Interviewer: The target is the phosphocarrier protein HPr, with this sequence: MARGLQTTRGEIPDPDNRRGVEATAERRLTITNKVGLHARPAALFVQTAARFKDTRVEVVKDGLVRDAKSILGVLTLGVSQGTMITVRAEGPQADAAVAALTDLVSRDFDE

The starting design is a 73-residue minibinder: SEEERRKFLESLLSIFKKGRKEAREELAYLKDLYNKGGNLSGEAKEGIIKLYKQLEDIDKQFTEQIERSEKQL

How does it sit on the target?

Designer: All the structures and binding effects discussed here are computed predictions, not measurements. The binder presents two helices to a mostly helical patch. On the first, F8 rests against target L44 and Q47, S11 hydrogen-bonds to target Q47, I15 meets target V46, Q47 and I71, and F16 covers target A43. On the second, I58 lies against target L75 and T76, F62 against target I71 and L75, and Q65 against target A39. Binder Q54 and Q61 hydrogen-bond to the target backbone at T76 and A39, respectively.

Interviewer: Call the best design so far the reference. The opening round changes Q to S at position 54, replacing the glutamine bonded to target T76. True or false: variant and reference bind about equally?

Designer: True, as predicted, so the reference stays. The shorter serine makes no lasting target contact, which suggests that this hydrogen bond contributes little.

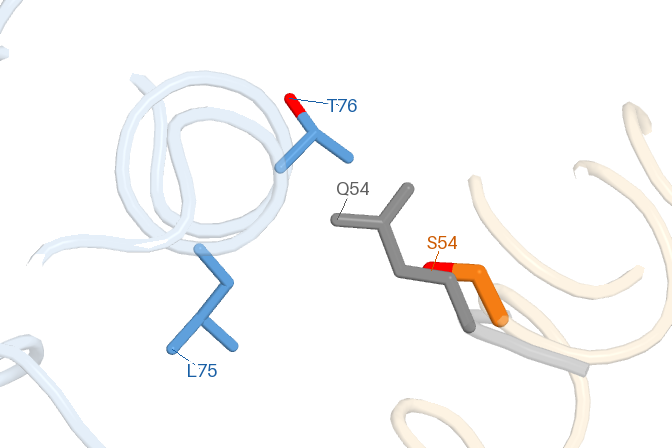
Q to S at position 54, with the old side chain in gray, the new one in orange, and target L75 and T76 in blue. These views use one predicted model apiece and draw its polar contacts as dashes; the text goes by what most predictions agree on, which may be fewer bonds.

Interviewer: Next is S to T at position 69, a second-helix residue with no steady hold on the target. Keep or toss?

Designer: Keep; predicted binding improves, and this becomes the reference. The threonine also stays off the target, but binder Q54 now presses against target T76. The benefit may be indirect, through a small shift of the helix.

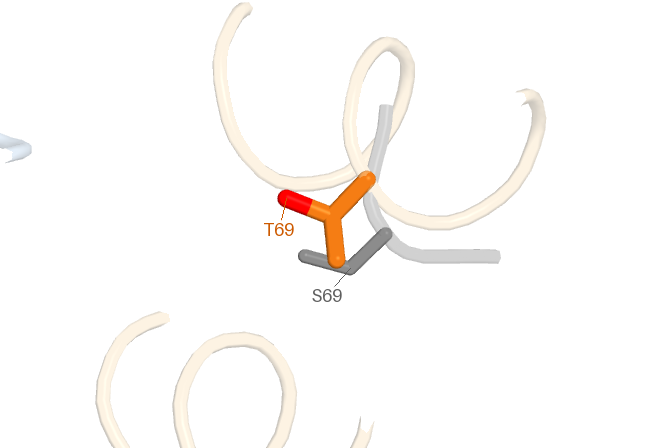
S to T at position 69, with no target residue near enough to show.

Interviewer: Binder Y29, on the first helix, has no regular partner on the target. Is Y to F at position 29 favourable?

Designer: No, it is predicted to be unfavourable, so tyrosine stays. Phenylalanine lacks the hydroxyl and finds no partner either. The contacts don't explain the loss.

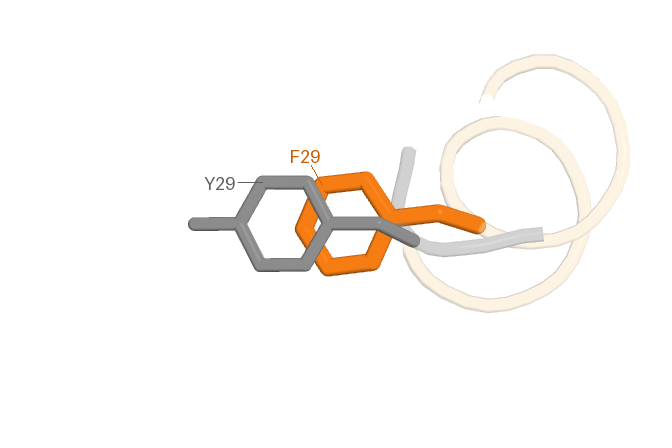
Y to F at position 29, with no target residue close by.

Interviewer: In the reference, binder F16 lies against target A39, R40 and A43. Does F to Y at position 16 give the target a stronger partner?

Designer: Yes, a stronger one in the prediction, and it is carried forward. Tyrosine meets the same residues. It keeps the aromatic ring and adds a hydroxyl that may suit the polar surroundings of target R40, though no new hydrogen bond appears.

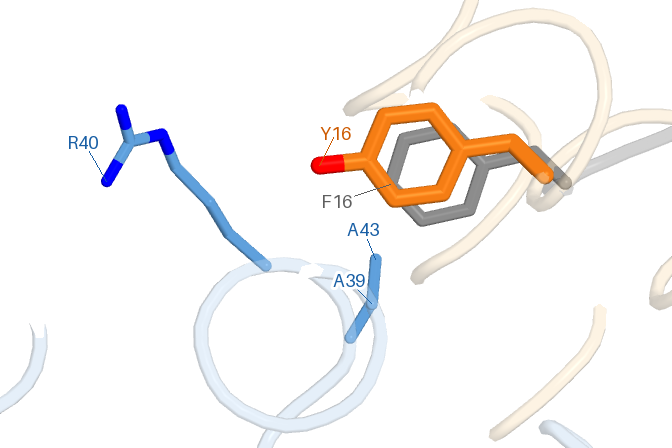
F to Y at position 16, beside target A39, R40 and A43.

Interviewer: This round combines F to V at position 8, Y to I at position 16 and L to M at position 55. Binder F8 touches target L44 and Q47, Y16 touches target A39, R40 and A43, and L55 touches target L72. Predict the consequence for engagement.

Designer: Engagement is expected to be far weaker, so all three are dropped. V8 only grazes target Q47, I16 keeps just target A43, and M55 still meets target L72. Binder L12 picks up target Q47, but binder Q61 loses its backbone hydrogen bond. Replacing two rings with smaller branched side chains probably leaves gaps, although no single mutation can be blamed.

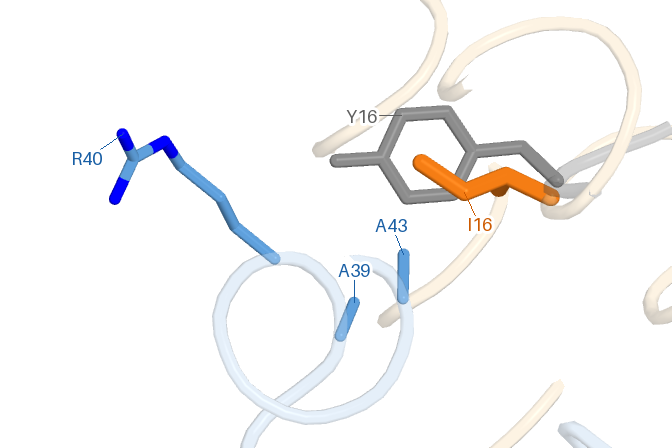
Y to I at position 16, with target A39, R40 and A43.

Interviewer: Take S to A at position 14, on the first helix and without steady target contact. The claim is that variant and reference bind about equally. True or false?

Designer: True, their computed binding is about equal, and serine stays. Alanine doesn't engage the target either, and its usual preference for helices brings no evident benefit.

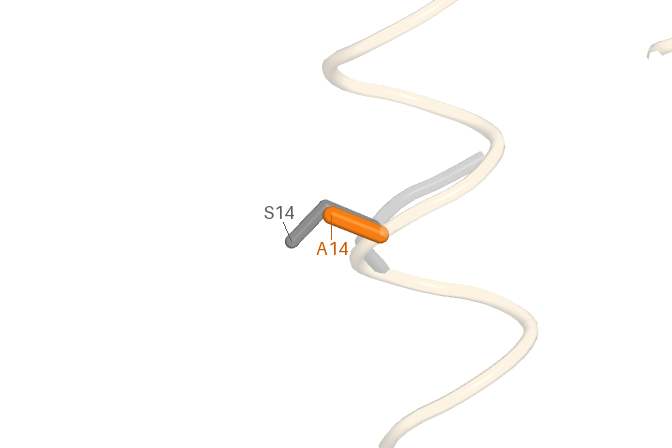
S to A at position 14, with no target residue in range.

Interviewer: Binder I15 nestles against target A43, Q47 and I71. I to K at position 15: keep or toss?

Designer: Toss; predicted binding is far worse. The variant cannot be placed reliably on the target, so there are no new contacts to describe. The likely trouble is a charge in a largely hydrophobic spot, where lysine would have to shed water without a compensating partner.

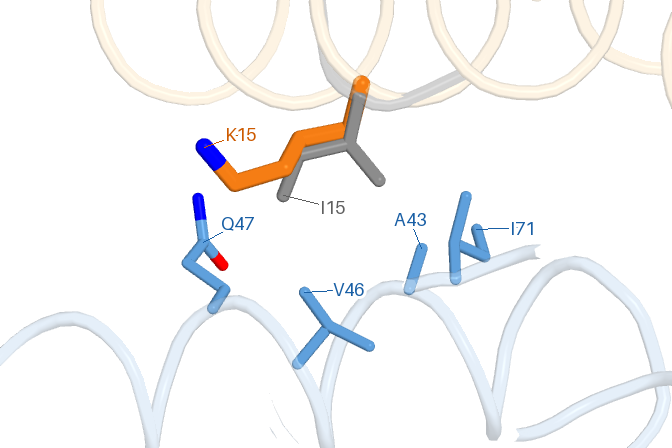
I to K at position 15, among target A43, V46, Q47 and I71.

Interviewer: Now come I to N at position 15, E to A at position 26 and I to V at position 58. Binder I15 has those same neighbours, E26 has no steady ones on the target, and I58 meets target L72, L75 and T76. Is the combination favourable?

Designer: No, it is predicted to be strongly unfavourable and is discarded. Again, no trustworthy bound arrangement emerges. A polar residue at position 15 is a plausible cause, given the lysine result, but the shorter valine could also loosen the packing, and this round doesn't separate the three mutations.

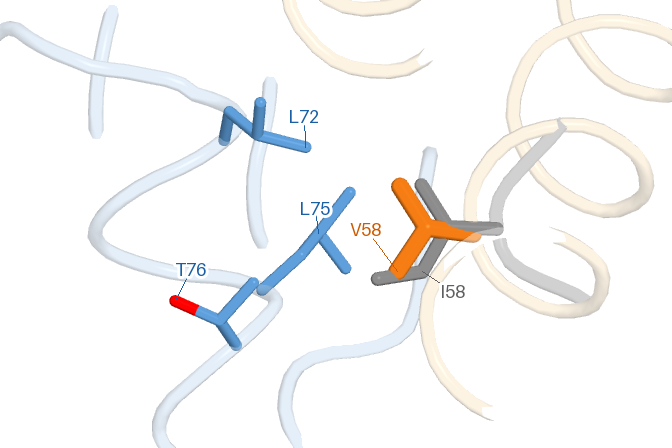
I to V at position 58, with the variant overlaid on the earlier design's pose beside target L72, L75 and T76.

Interviewer: That first-helix glutamate, which has no steady target contact, now changes alone. Does E to L at position 26 make a stronger partner?

Designer: Yes, modelled binding is stronger, and this is the new reference. Leucine makes no lasting contact itself, but binder A23, about a turn away, now settles against target L72. Leucine may stabilise or reposition this stretch of helix.

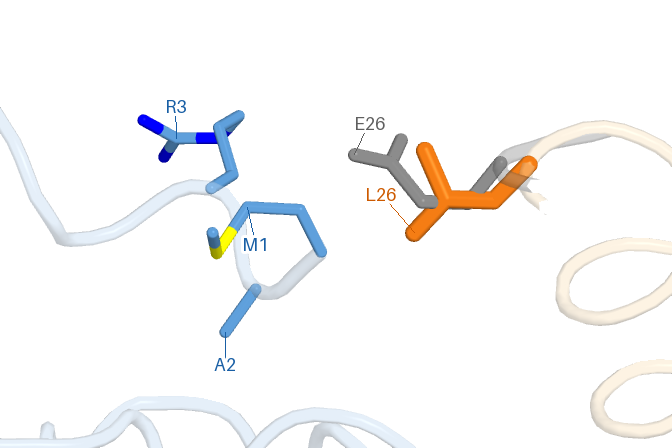
E to L at position 26, with target M1, A2 and R3.

Interviewer: On this reference, the mutation is S to A at position 14, where serine still has no target partner. What happens to engagement?

Designer: Probably nothing; the prediction is about level, and the reference holds. Alanine again stays clear of the target, so the choice between these small residues seems unimportant in both backgrounds.

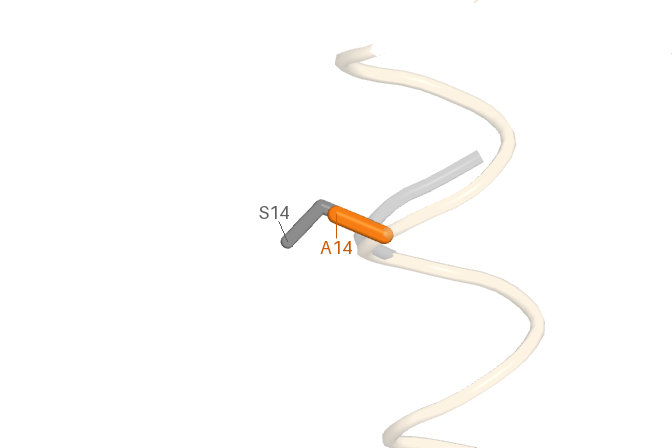
S to A at position 14, with no target residue close enough to draw.

Interviewer: Binder F8 leans on target L44 and Q47. True or false: with F to Y at position 8, binding stays about the same?

Designer: False; the variant is predicted to bind worse, so phenylalanine remains. Tyrosine keeps target L44 and forms a hydrogen bond to target R40, but gives up both the packing and a backbone hydrogen bond with target Q47. The new bond apparently doesn't repay what is lost.

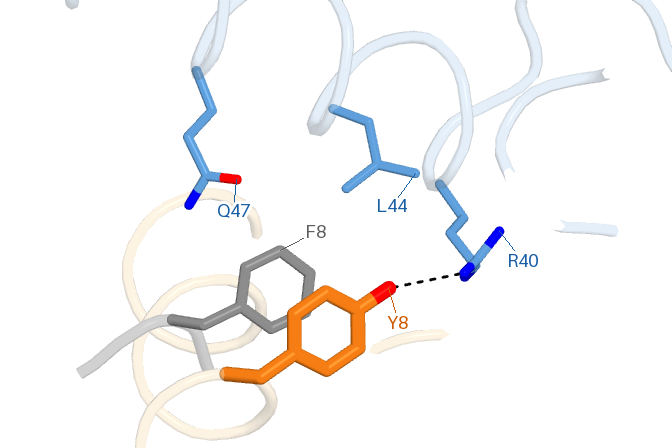
F to Y at position 8, near target R40, L44 and Q47.

Interviewer: Y to F at position 16 restores the original ring where tyrosine covers target A39, R40 and A43. Keep or toss?

Designer: Toss; computed binding worsens. Phenylalanine covers the same residues, so the contacts don't reveal why. Still, the swap in both directions points to a benefit from the hydroxyl here.

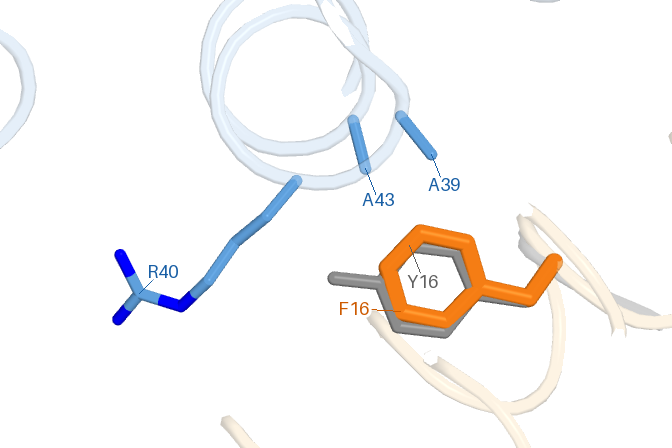
Y to F at position 16, facing target A39, R40 and A43.

Interviewer: The second helix gets L to I at position 51, Q to F at position 54 and L to F at position 55. Binder L51 brushes target T76, Q54 lies against that threonine and bonds to its backbone, and L55 brushes target L72. Is this favourable?

Designer: It is neutral in the prediction, and none is adopted. I51 has no steady contact, while both phenylalanines rest on target T76. The hydrogen bond goes, binder Y16 loses target A39, and binder A23 loses target L72. The aromatic packing may simply offset those losses.

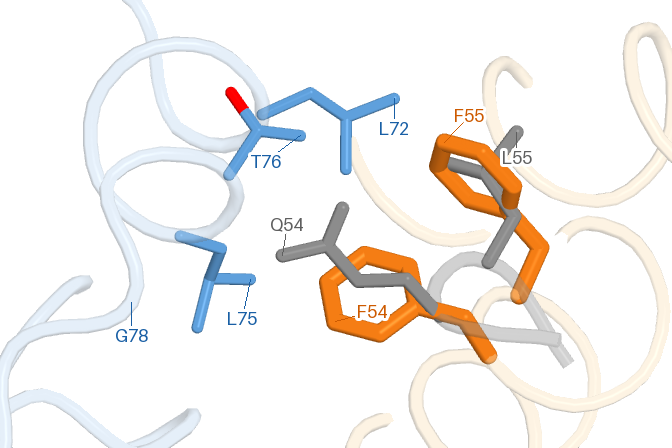
Q to F at position 54 and L to F at position 55, with target L72, L75, T76 and G78.

Interviewer: Consider K to E at position 7, D to A at position 32 and T to N at position 63. None of the old residues consistently touches the target. Does it get a stronger partner?

Designer: Yes, predicted binding improves, and all three enter the reference. The new residues make no steady contact either, so the interface offers no explanation. Altered surface charge or helix stability could contribute, but the credit belongs to the set.

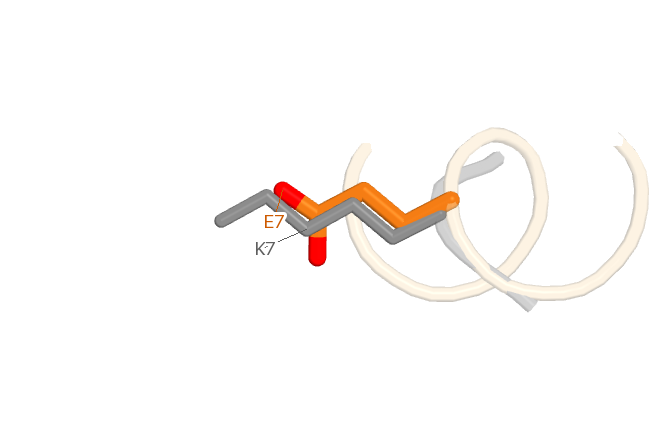
K to E at position 7, with no target residue nearby.

Interviewer: Predict the consequence of F to L at position 8, replacing the ring that sits on target L44 and Q47.

Designer: Engagement is expected to stay about the same, and F8 is retained. Leucine only skims those residues, and binder I15 loses target V46. A fairly large hydrophobic side chain seems sufficient here, even without a ring.

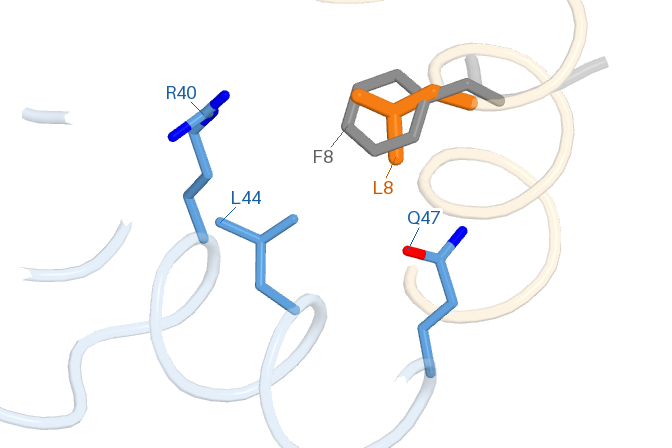
F to L at position 8, alongside target R40, L44 and Q47.

Interviewer: Binder A23 touches target L72. The claim is that A to G at position 23 leaves binding about equal. True or false?

Designer: True in the prediction, so the reference is unchanged. Glycine hardly reaches target L72, and binder E22 loses its own contact with that leucine. These contacts appear to carry little weight.

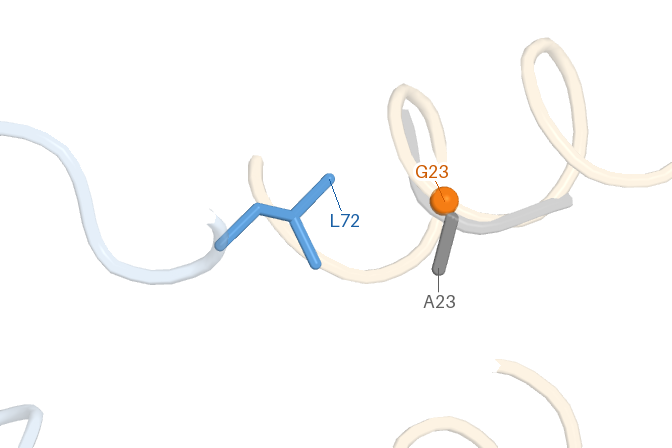
A to G at position 23, next to target L72.

Interviewer: F to K at position 8 puts lysine in place of the ring against target L44 and Q47. Keep or toss?

Designer: Toss; modelled binding weakens. Lysine makes only glancing contact with target L44 and D110. Approaching an acidic residue probably cannot make up for the lost hydrophobic packing and the departure from target Q47.

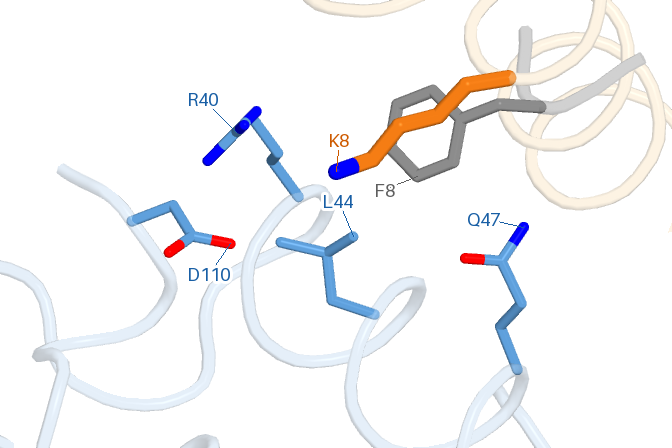
F to K at position 8, with target R40, L44, Q47 and D110.

Interviewer: In the current reference, with binder F8 still on target L44 and Q47, is F to Y at position 8 favourable?

Designer: No, it is again predicted to be unfavourable and is left out. Tyrosine keeps target L44 and trades target Q47 for a hydrogen bond to target R40, while binder I15 loses target V46. The hydroxyl may draw the ring away from its better seat.

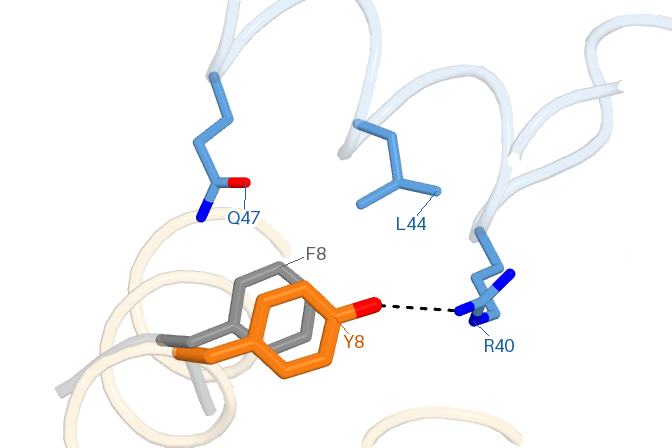
F to Y at position 8, shown with target R40, L44 and Q47.

Interviewer: Which design is best overall?

Designer: The one with K to E at position 7, F to Y at position 16, E to L at position 26, D to A at position 32, T to N at position 63 and S to T at position 69. Its predicted binding is far better than the starting design's, and its interface is modelled with confidence. Its sequence is: SEEERREFLESLLSIYKKGRKEARELLAYLKALYNKGGNLSGEAKEGIIKLYKQLEDIDKQFNEQIERTEKQL

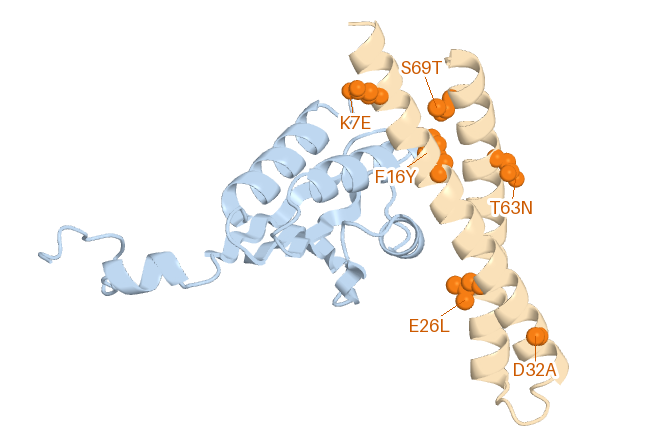
The final complex, with the target in pale blue, the binder in pale orange, and side chains that differ from the start as orange spheres.

Interviewer: What does this target want from a binder?

Designer: The predictions favour a hydrophobic face with polar edges. At its centre, binder I15 meets target A43, V46, Q47 and I71, and L12 meets target A43 and L44. Binder I58 and F62 cover target L75, with F62 also reaching target I71 and L72. Position 8 does best with phenylalanine or leucine, and position 16 with tyrosine over target A39, R40 and A43. Binder S11, Q54 and Q61 supply hydrogen bonds, though the one from Q54 looks dispensable.

Several predicted gains come from positions without steady target contact, so the supporting helices deserve attention too, including keeping tyrosine at position 29. The predictions argue against lysine, and probably other polar residues, at position 15, against lysine or tyrosine at position 8, and, more tentatively, against shrinking the rings at positions 8 and 16 together.